A tryptophan in a loop, with glutamates close by, marks the site this nanobody is modelled against on a bacterial HTH arsR-type domain-containing protein. All structures and binding outcomes here are computer predictions, not measurements.

Target: MSMQPGDETESTPHRHPPRSASGQPPASAMERTAQLFRALGDTPRLRLLHLLLEGEWCVSELVATTGEKFSTMSQRLRILRSEGLVNRRRDGNHIFYSLQDQHVADLIRTAVAHAMELESVDVPIDPNTDAD

Starting nanobody: EVQLVESGGGVVQPGGSLRLSCAASGSIDRIYRMAWYRQAPGKQRELVALILSSGITGSADSVKGRFTISRVNAKDTVYLQMNSLRPEDTALYYCYMYNEVNGELGGYWGQGTLVTVSS

Here is the predicted structure of the unmutated complex.
């Protein structure tokens, strides 16, 4: 039944876009990066991606943890998959989701760590904050 | 090899209580989450409840307020306290743990313990 987490980055090799003579990324790479950050600019999506740092999850586990409706969670996962942020894997009757690759994981981990540093500097923790 | 052993199943009347336990053995670097699933005859296996390493818990709507998942600090043991049992809770209950073993993440399942709720 259970499977070890596979190589979640086994698809196509990662490509670096060409750089300009000044070392700047091409405009298309900046547009794709901006789109990525727009997709991440949503607290429910960030909360979900943060949970996925701990490996693959099935939709039922995510629903039980977050308290959200199954349909809402499924739609959110579909959107994140279309944005290239999560992978989907079927194992029998269960569908599992995980972060797309290590780059996504590092991005989420670093962003949250930075936000927590800002929150901890001489400022009391708000017990009603959802982000923790 | 990691092994999960469930216990505590049995026959109980509607309205009764049972406490399931699950112990993990083997060399486990870290346990990320522990859960109980169940499978009734002719049905697909479904999540019942889970607990994260942080202590945060979650449960299926069908068991909220009746079932409580818990763990003992520093032990690889998880419990499911089942109260106000109903005939529809009759199922084979499986322990599941998502672990790190030798640097690799993976899910591990127990063999299941049978819970029968009948008059």
């Amino acid at each position: 039944m259970s499977m070890q987490p596979g190589d979640e980055t086994e698809s196509t090799p990662h490509r670096h876009p060409p750089r300009s003579a000044s070392g700047q990324p091409p405009a298309s790479a900046m547009e794709r990066t901006a789109q990525l950050f727009r997709a991440l600019g949503d607290t429910p999506r960030l909360r979900l991606l943060h949970l996925l740092l701990e490996g693959e999850w099935c939709v039922s586990e995510l629903v039980a943890t977050t308290g959200e409706k199954f349909s809402t969670m499924s739609q959110r996962l579909r959107i994140l998959r279309s944005e290239g942020l999560v992978n989907r894997r079927r194992d029998g009757n269960h569908i599992f989701y995980s972060l797309q690759d290590q780059h996504v994981a590092d991005l989420i981990r670093t962003a949250v760590a930075h936000a927590m540093e800002l929150e901890s500097v001489d400022v009391p923790i708000d017990p009603n904050t959802d982000a923790d | 090899e990691v092994q999960l052993v469930e216990s505590g199943g049995g026959v109980v009347q509607p309205g009764g209580s049972l406490r399931l336990s699950c112990a993990a053995s083997g060399s486990i670097d870290r346990i990320y989450r522990m859960a109980w699933y169940r499978q009734a005859p002719g049905k697909q296996r479904e999540l019942v409840a889970l607990i994260l390493s942080s202590g945060i818990t979650g449960s299926a709507d069908s068991v909220k307020g009746r079932f409580t998942i818990s763990r003992v600090n520093a032990k690889d043991t998880v419990y499911l306290q089942m109260n106000s049992l109903r005939p529809e809770d009759t199922a084979l209950y499986y322990c599941y743990m998502y672990n790190e073993v030798n640097g690799e993440l993976g899910g591990y399942w127990g063999q299941g313990t049978l819970v029968t709720v009948s008059s």

Numbering is sequential along each chain, with no antibody scheme. The tryptophan is target W57, with E54 and E56 just before it and E61 on the following helix. Binder R33, L50 and L52 pack against it, while framework Y37 hydrogen-bonds to target E61.

## R33Y/L105V

Binder R33 in CDR1 salt-bridges target E61, packs on W57 and hydrogen-bonds to the backbone of E54 and E56; binder L105 in CDR3 grazes target G55. The mutant is predicted to weaken binding greatly and has no reliable pose. Removing a positive charge from this acidic patch is the likelier cause.

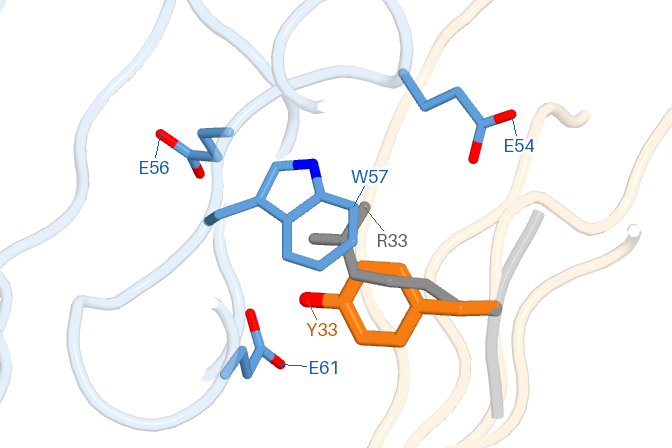
R33Y overlaid on the earlier pose by target E54, E56, W57 and E61, with the old side chain gray, the new orange and the target blue. Each close-up shows one of several predicted models, with close polar atoms joined by dashes; the text follows the consensus of the predictions, so the two can differ.

## Y98K/E104Y

In CDR3, Y98 lies against target G55 and E56, bonding to the latter's backbone, while E104 has no steady partner. This pair is a predicted loss. No dependable pose emerges to explain it, but nearby glutamates evidently do not guarantee that a lysine will help.

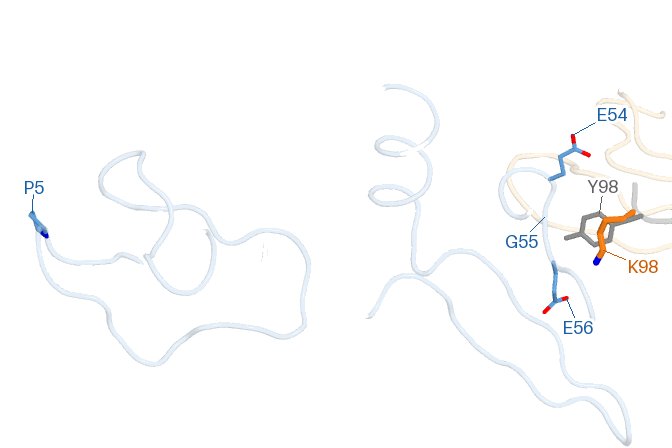
Y98K near target E54, G55 and E56.

## Y32Q/S59F

Y32 in CDR1 packs on target E54, and S59 in CDR2 brushes target A64. The calculation strongly favors the mutant, which becomes the running best. Q32 and F59 make much the same contacts as their predecessors, leaving the gain unexplained.

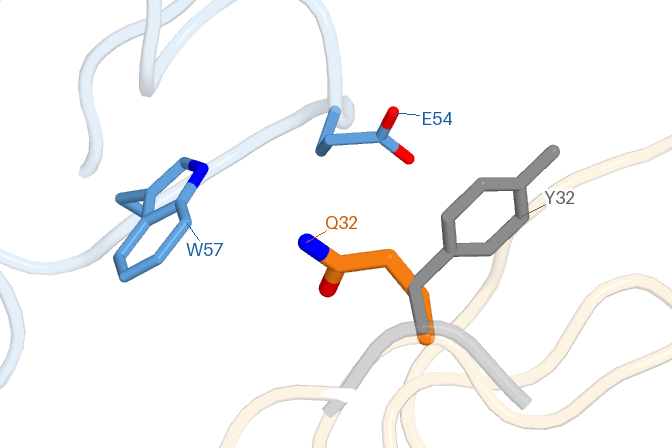
Y32Q beside target E54 and W57.

## R33W/Y98R

Binder R33 and Y98 both bond to the target's E56 backbone, and R33 also pairs with E61. The mutant scores far below the running best. It cannot be placed with confidence, which suggests that an arginine at 98 is no substitute for one at 33.

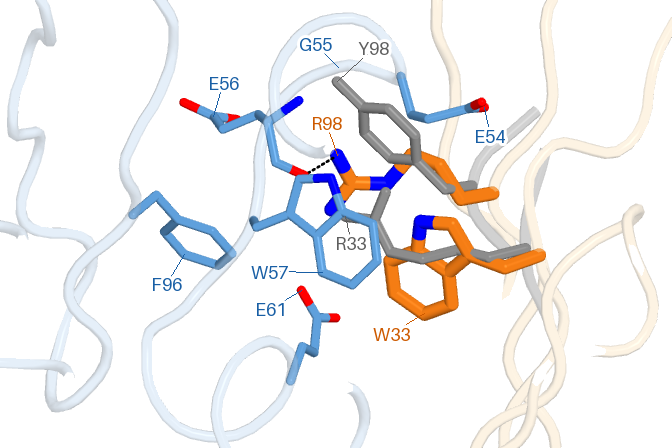
R33W/Y98R with target G55, E56, W57 and E61.

## Y96K/Y98T

Y96 in CDR3 only skims target E61, while Y98 covers target G55 and E56. Replacing both is computed to be very unfavorable. K96 does salt-bridge E61, but T98 merely grazes target E54, and the pose shifts, costing binder R30 its salt bridge to E54 and L47 its packing on target S60. The new ion pair apparently cannot repay those losses.

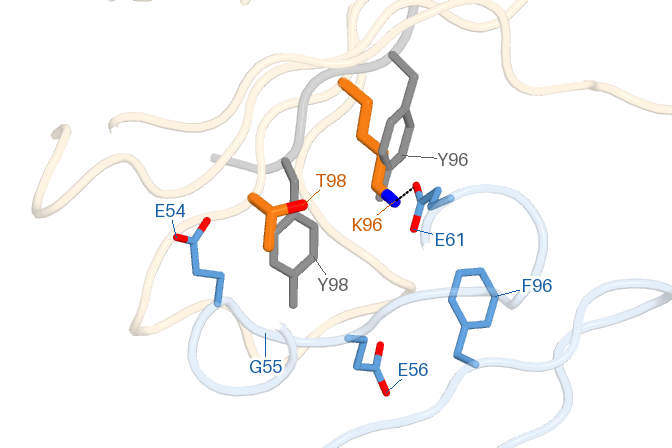
Y96K/Y98T near target G55, E56 and E61.

## R33K/E100L/E104K/L105N

R33 holds target E56, W57 and E61. In CDR3, E100 and E104 have no steady contacts, and L105 brushes target E54 and G55. The result is a predicted gain, and all four mutations carry forward.

K33 keeps the E56 backbone bond and E61 salt bridge, packing on E61 instead of W57. L100 grazes G55, while K104 and N105 stay free. In a shifted pose, binder Y37 packs on E61 and the R45 backbone bonds to target N93 and H94, though the R30 salt bridge and Y98 hydrogen bond go. Shedding two glutamates may also suit this acidic site.

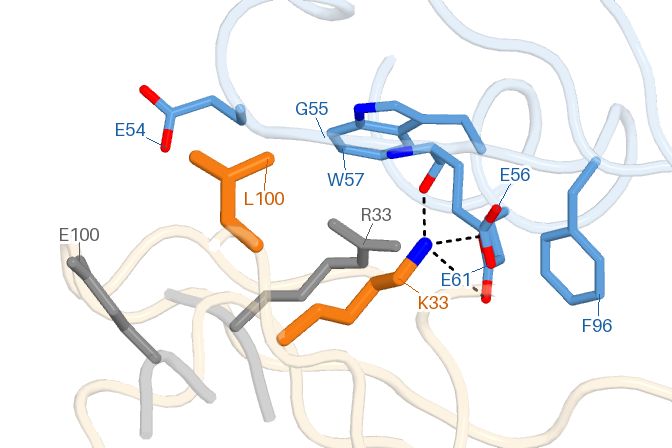
R33K and E100L with target G55, E56, W57 and E61.

## K33F/T57K

Binder K33 links target E56 and E61, and T57 in CDR2 lightly touches target T65. The calculation strongly disfavors this mutant and finds no trustworthy pose. Phenylalanine can make neither of lysine's polar bonds, a plausible cause.

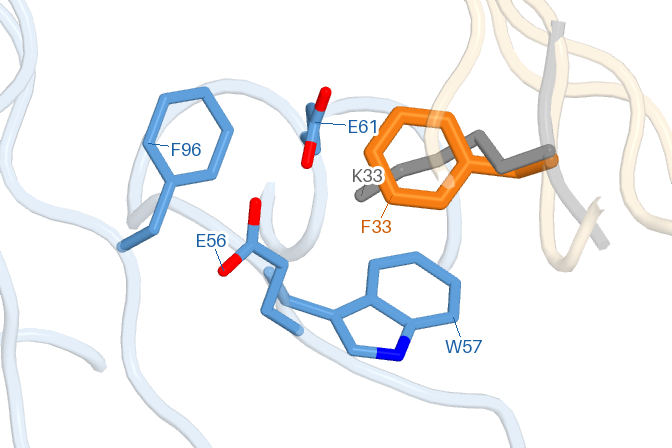
K33F overlaid on the earlier pose by target E56, W57 and E61.

## L52I/G58L/Y96F/Y98I

In CDR2, L52 packs on target W57 and G58 skims A64 and T65. Binder Y96 now bonds to target E56 and packs on target F96, while Y98 rests on G55 and E56. A large predicted loss follows, with no settled pose. Deleting the Y96 hydroxyl or crowding position 58 could each be responsible.

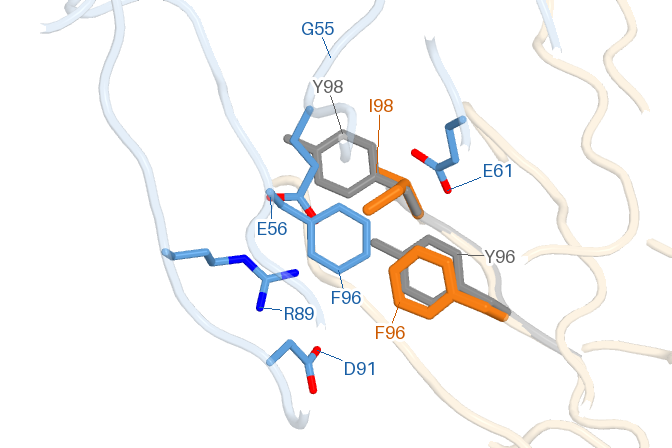
Y96F and Y98I overlaid on the earlier pose near target G55, E56 and F96.

## G58I/F59Y

Binder G58 lies by target A64 and T65, and F59 shares a backbone-to-backbone hydrogen bond with A64. The mutant scores far below the running best and docks unreliably. Tyrosine could keep that bond, so I suspect the branched isoleucine, which demands room and restricts the main chain.

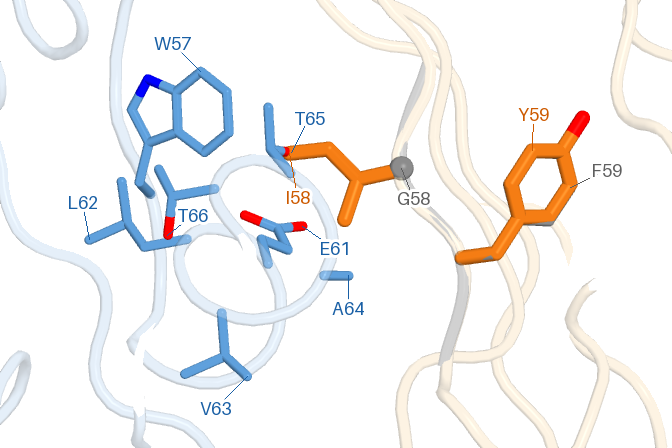
G58I/F59Y overlaid on the earlier pose along target E61, A64 and T65.

## Y98S/N99A

Y98 packs against target G55 and E56; its CDR3 neighbor N99 has no lasting contact. These mutations are predicted to strengthen binding, and both are kept. S98 restores a hydrogen bond to the E56 backbone, although binder F59 loses its bond to target A64. A small hydroxyl may fit this loop better than a ring, though the earlier threonine mutant made no such bond and A99 may contribute.

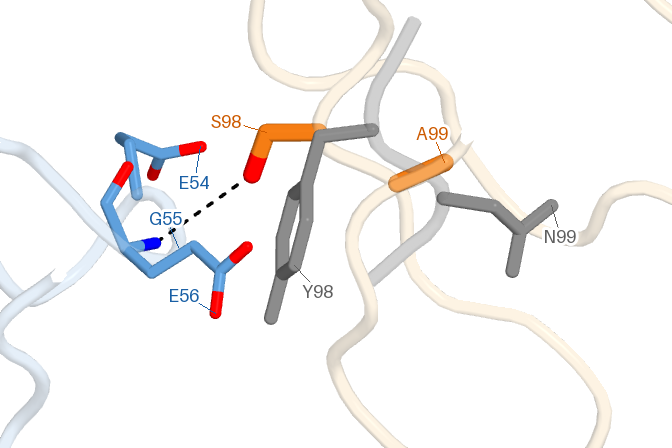
Y98S/N99A beside target E54, G55 and E56.

## Q32P/L52F

Binder Q32 packs on target E54, and L52 on target W57. The mutant scores above the running best and replaces it. P32 scarcely reaches E54, but F52 spreads across E54, G55 and W57, so broader coverage is the likely benefit. Binder S54 gains a hydrogen bond to E54, Q44 gains one to target N93, and L50 packs on W57. Meanwhile Y37 stops packing on target E61 and R45 releases target D91.

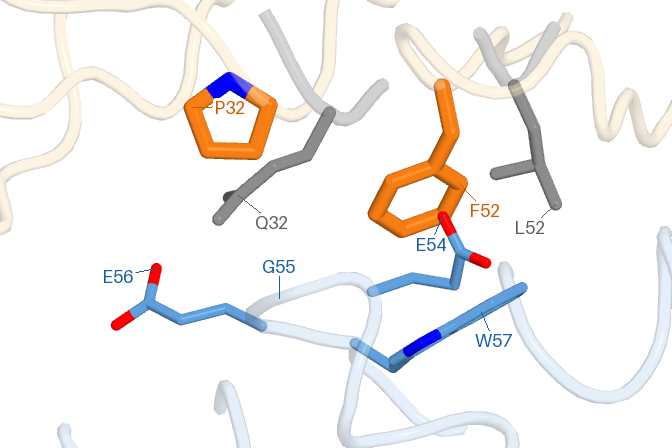
Q32P/L52F against target E54, G55 and W57.

## I56R/G106S

I56 in CDR2 packs on target E54, and G106 in CDR3 grazes target R89. The pair is disfavored by the calculation. R56 salt-bridges E54 and reaches target L51, W57 and T65, while S106 makes no steady contact. However, binder F52 leaves G55, and the bonds from Q44 to N93 and T57 to T65 vanish. The long arginine may be unseating its neighbors.

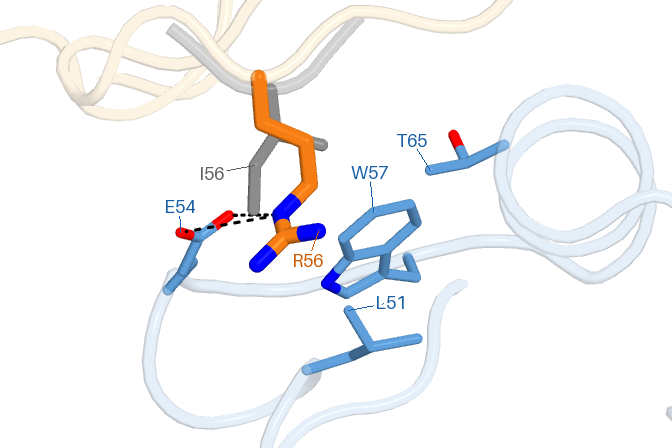
I56R among target L51, E54, W57 and T65.

## K33F/Y96F

K33 still bridges target E56 and E61, while binder Y96 now hydrogen-bonds to target R89 and packs on target F96. Binding is predicted to weaken sharply, and no credible pose remains. Both replacements remove a bonding group, so either could be at fault.

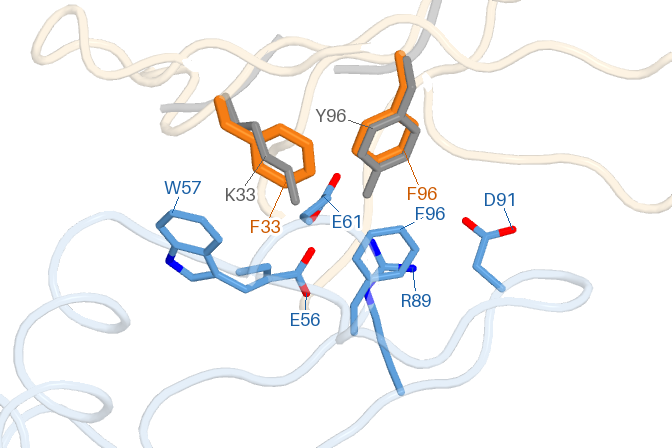
K33F/Y96F overlaid on the earlier pose near target E56, E61, R89 and F96.

## K33Y/S54N

Binder K33 pairs with target E61, and S54 in CDR2 bonds to target E54. This is computed to be highly unfavorable, with an uncertain pose. A tyrosine hydroxyl probably cannot replace the charge, though N54 may share the blame.

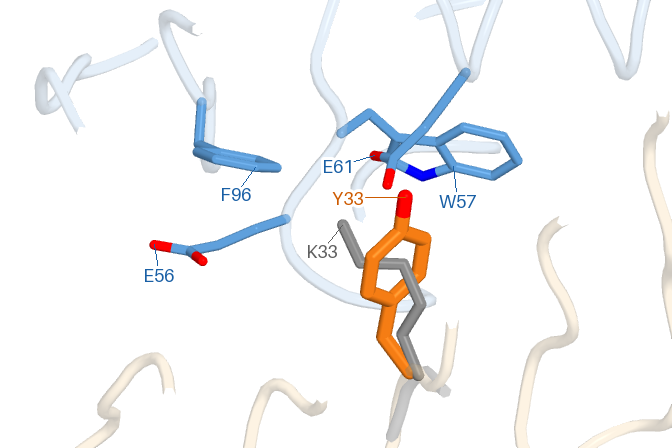
K33Y overlaid on the earlier pose by target E56, W57 and E61.

## S54F/G58N

Binder S54 offers its hydroxyl to target E54, and G58 sits near target A64 and T65. The mutant falls far below the running best in the calculation, without a convincing pose. Phenylalanine cannot keep the hydrogen bond, and asparagine may crowd the helix.

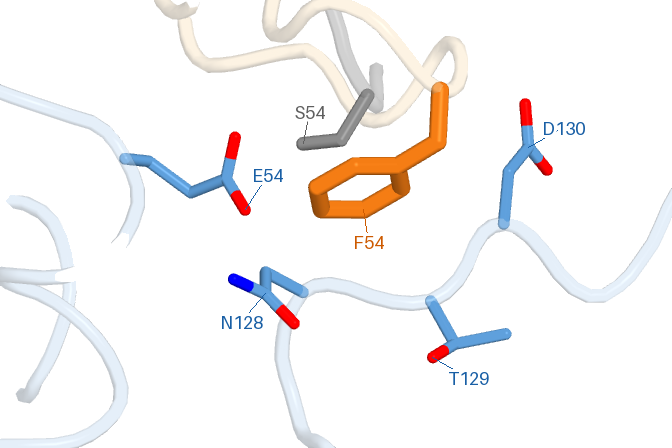
S54F with target E54, N128, T129 and D130.

## A35K/F59E

A35 in CDR1 just reaches target E61, and the F59 backbone is again bonded to target A64. The predicted loss is large and the placement unreliable. Lysine may not fit in alanine's space, and the new glutamate brings negative charge toward an acidic site.

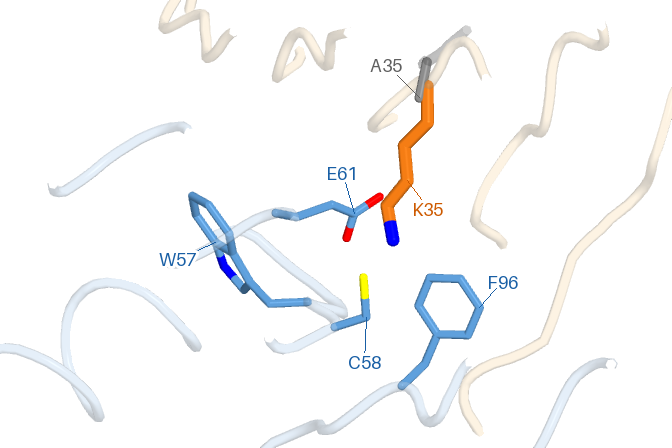
A35K overlaid on the earlier pose near target W57, C58 and E61.

## I56T/G58V

Binder I56 rests on target E54, and G58 skims target A64 and T65. The calculation heavily disfavors the pair. Locally it looks attractive: T56 bonds to E54, and V58 packs on target W57, A64 and T65. Yet binder K33 stops packing on E61 and Q44 loses N93, suggesting that bulk at 58 props the interface apart.

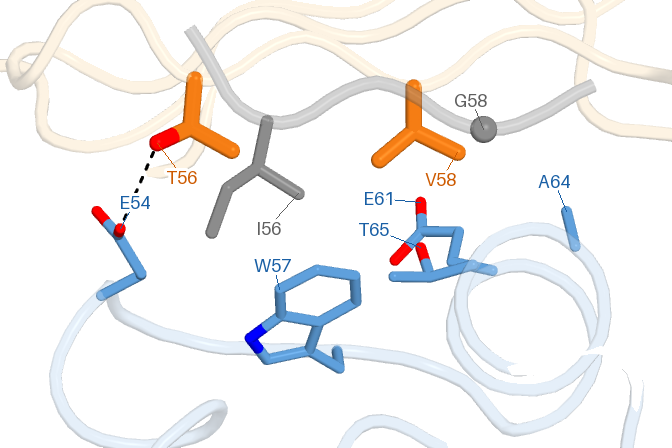
I56T/G58V by target E54, W57, A64 and T65.

## K33R/F52L

K33 binds target E56 and E61, and F52 covers target E54, G55 and W57. Restoring the starting residues is predicted to weaken binding greatly. R33 keeps both polar bonds and packs on W57, but L52 touches W57 alone. The pose shifts: binder S53 bonds to E54 and Y37 packs on E61, while S54 and I56 lose their E54 contacts and T57 its bond to target T65. The ring probably helps seat CDR2, though arginine's bulk may matter too.

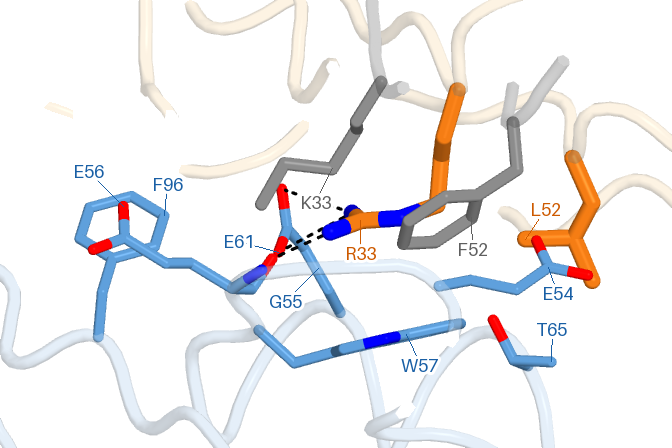
K33R/F52L with target E54, G55, E56, W57 and E61.

## What the target wants

The overall best is the Q32P/L52F mutant, which carries Y32P/R33K/L52F/S59F/Y98S/N99A/E100L/E104K/L105N relative to the start. It scores far above the starting nanobody, with a confidently modelled interface.

Final nanobody: EVQLVESGGGVVQPGGSLRLSCAASGSIDRIPKMAWYRQAPGKQRELVALIFSSGITGFADSVKGRFTISRVNAKDTVYLQMNSLRPEDTALYYCYMSALVNGKNGGYWGQGTLVTVSS

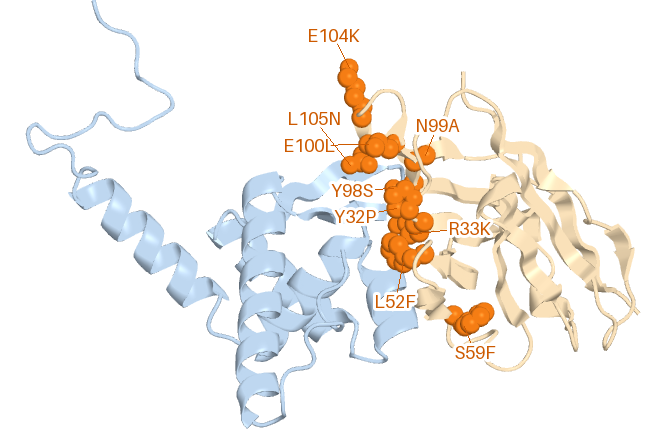
The final complex, with the target pale blue, the binder pale orange and changed side chains as orange spheres.

No mutation was tested alone, so these preferences are inferences. The predictions favor a positive side chain at binder 33, lysine in the best design, joining target E61 to the E56 backbone. They favor phenylalanine at 52 across target E54, G55 and W57, serine at 54 and isoleucine at 56 against E54, and serine at 98 bonding to E56. Tyrosine suits 96, with its ring on target F96 and its hydroxyl on R89. Glycine suits 58, between residues whose backbones bond to target T65 and A64.

The framework completes the modelled interface: Y37 and L47 meet target E61, Q44 and R45 hold N93, and W109 engages D91.

The calculations argue against aromatics at 33, any side chain at 58, and adding positive residues at 35, 56, 96 or 98 simply because glutamates are near. A new contact here can come at the price of those already holding the nanobody in place.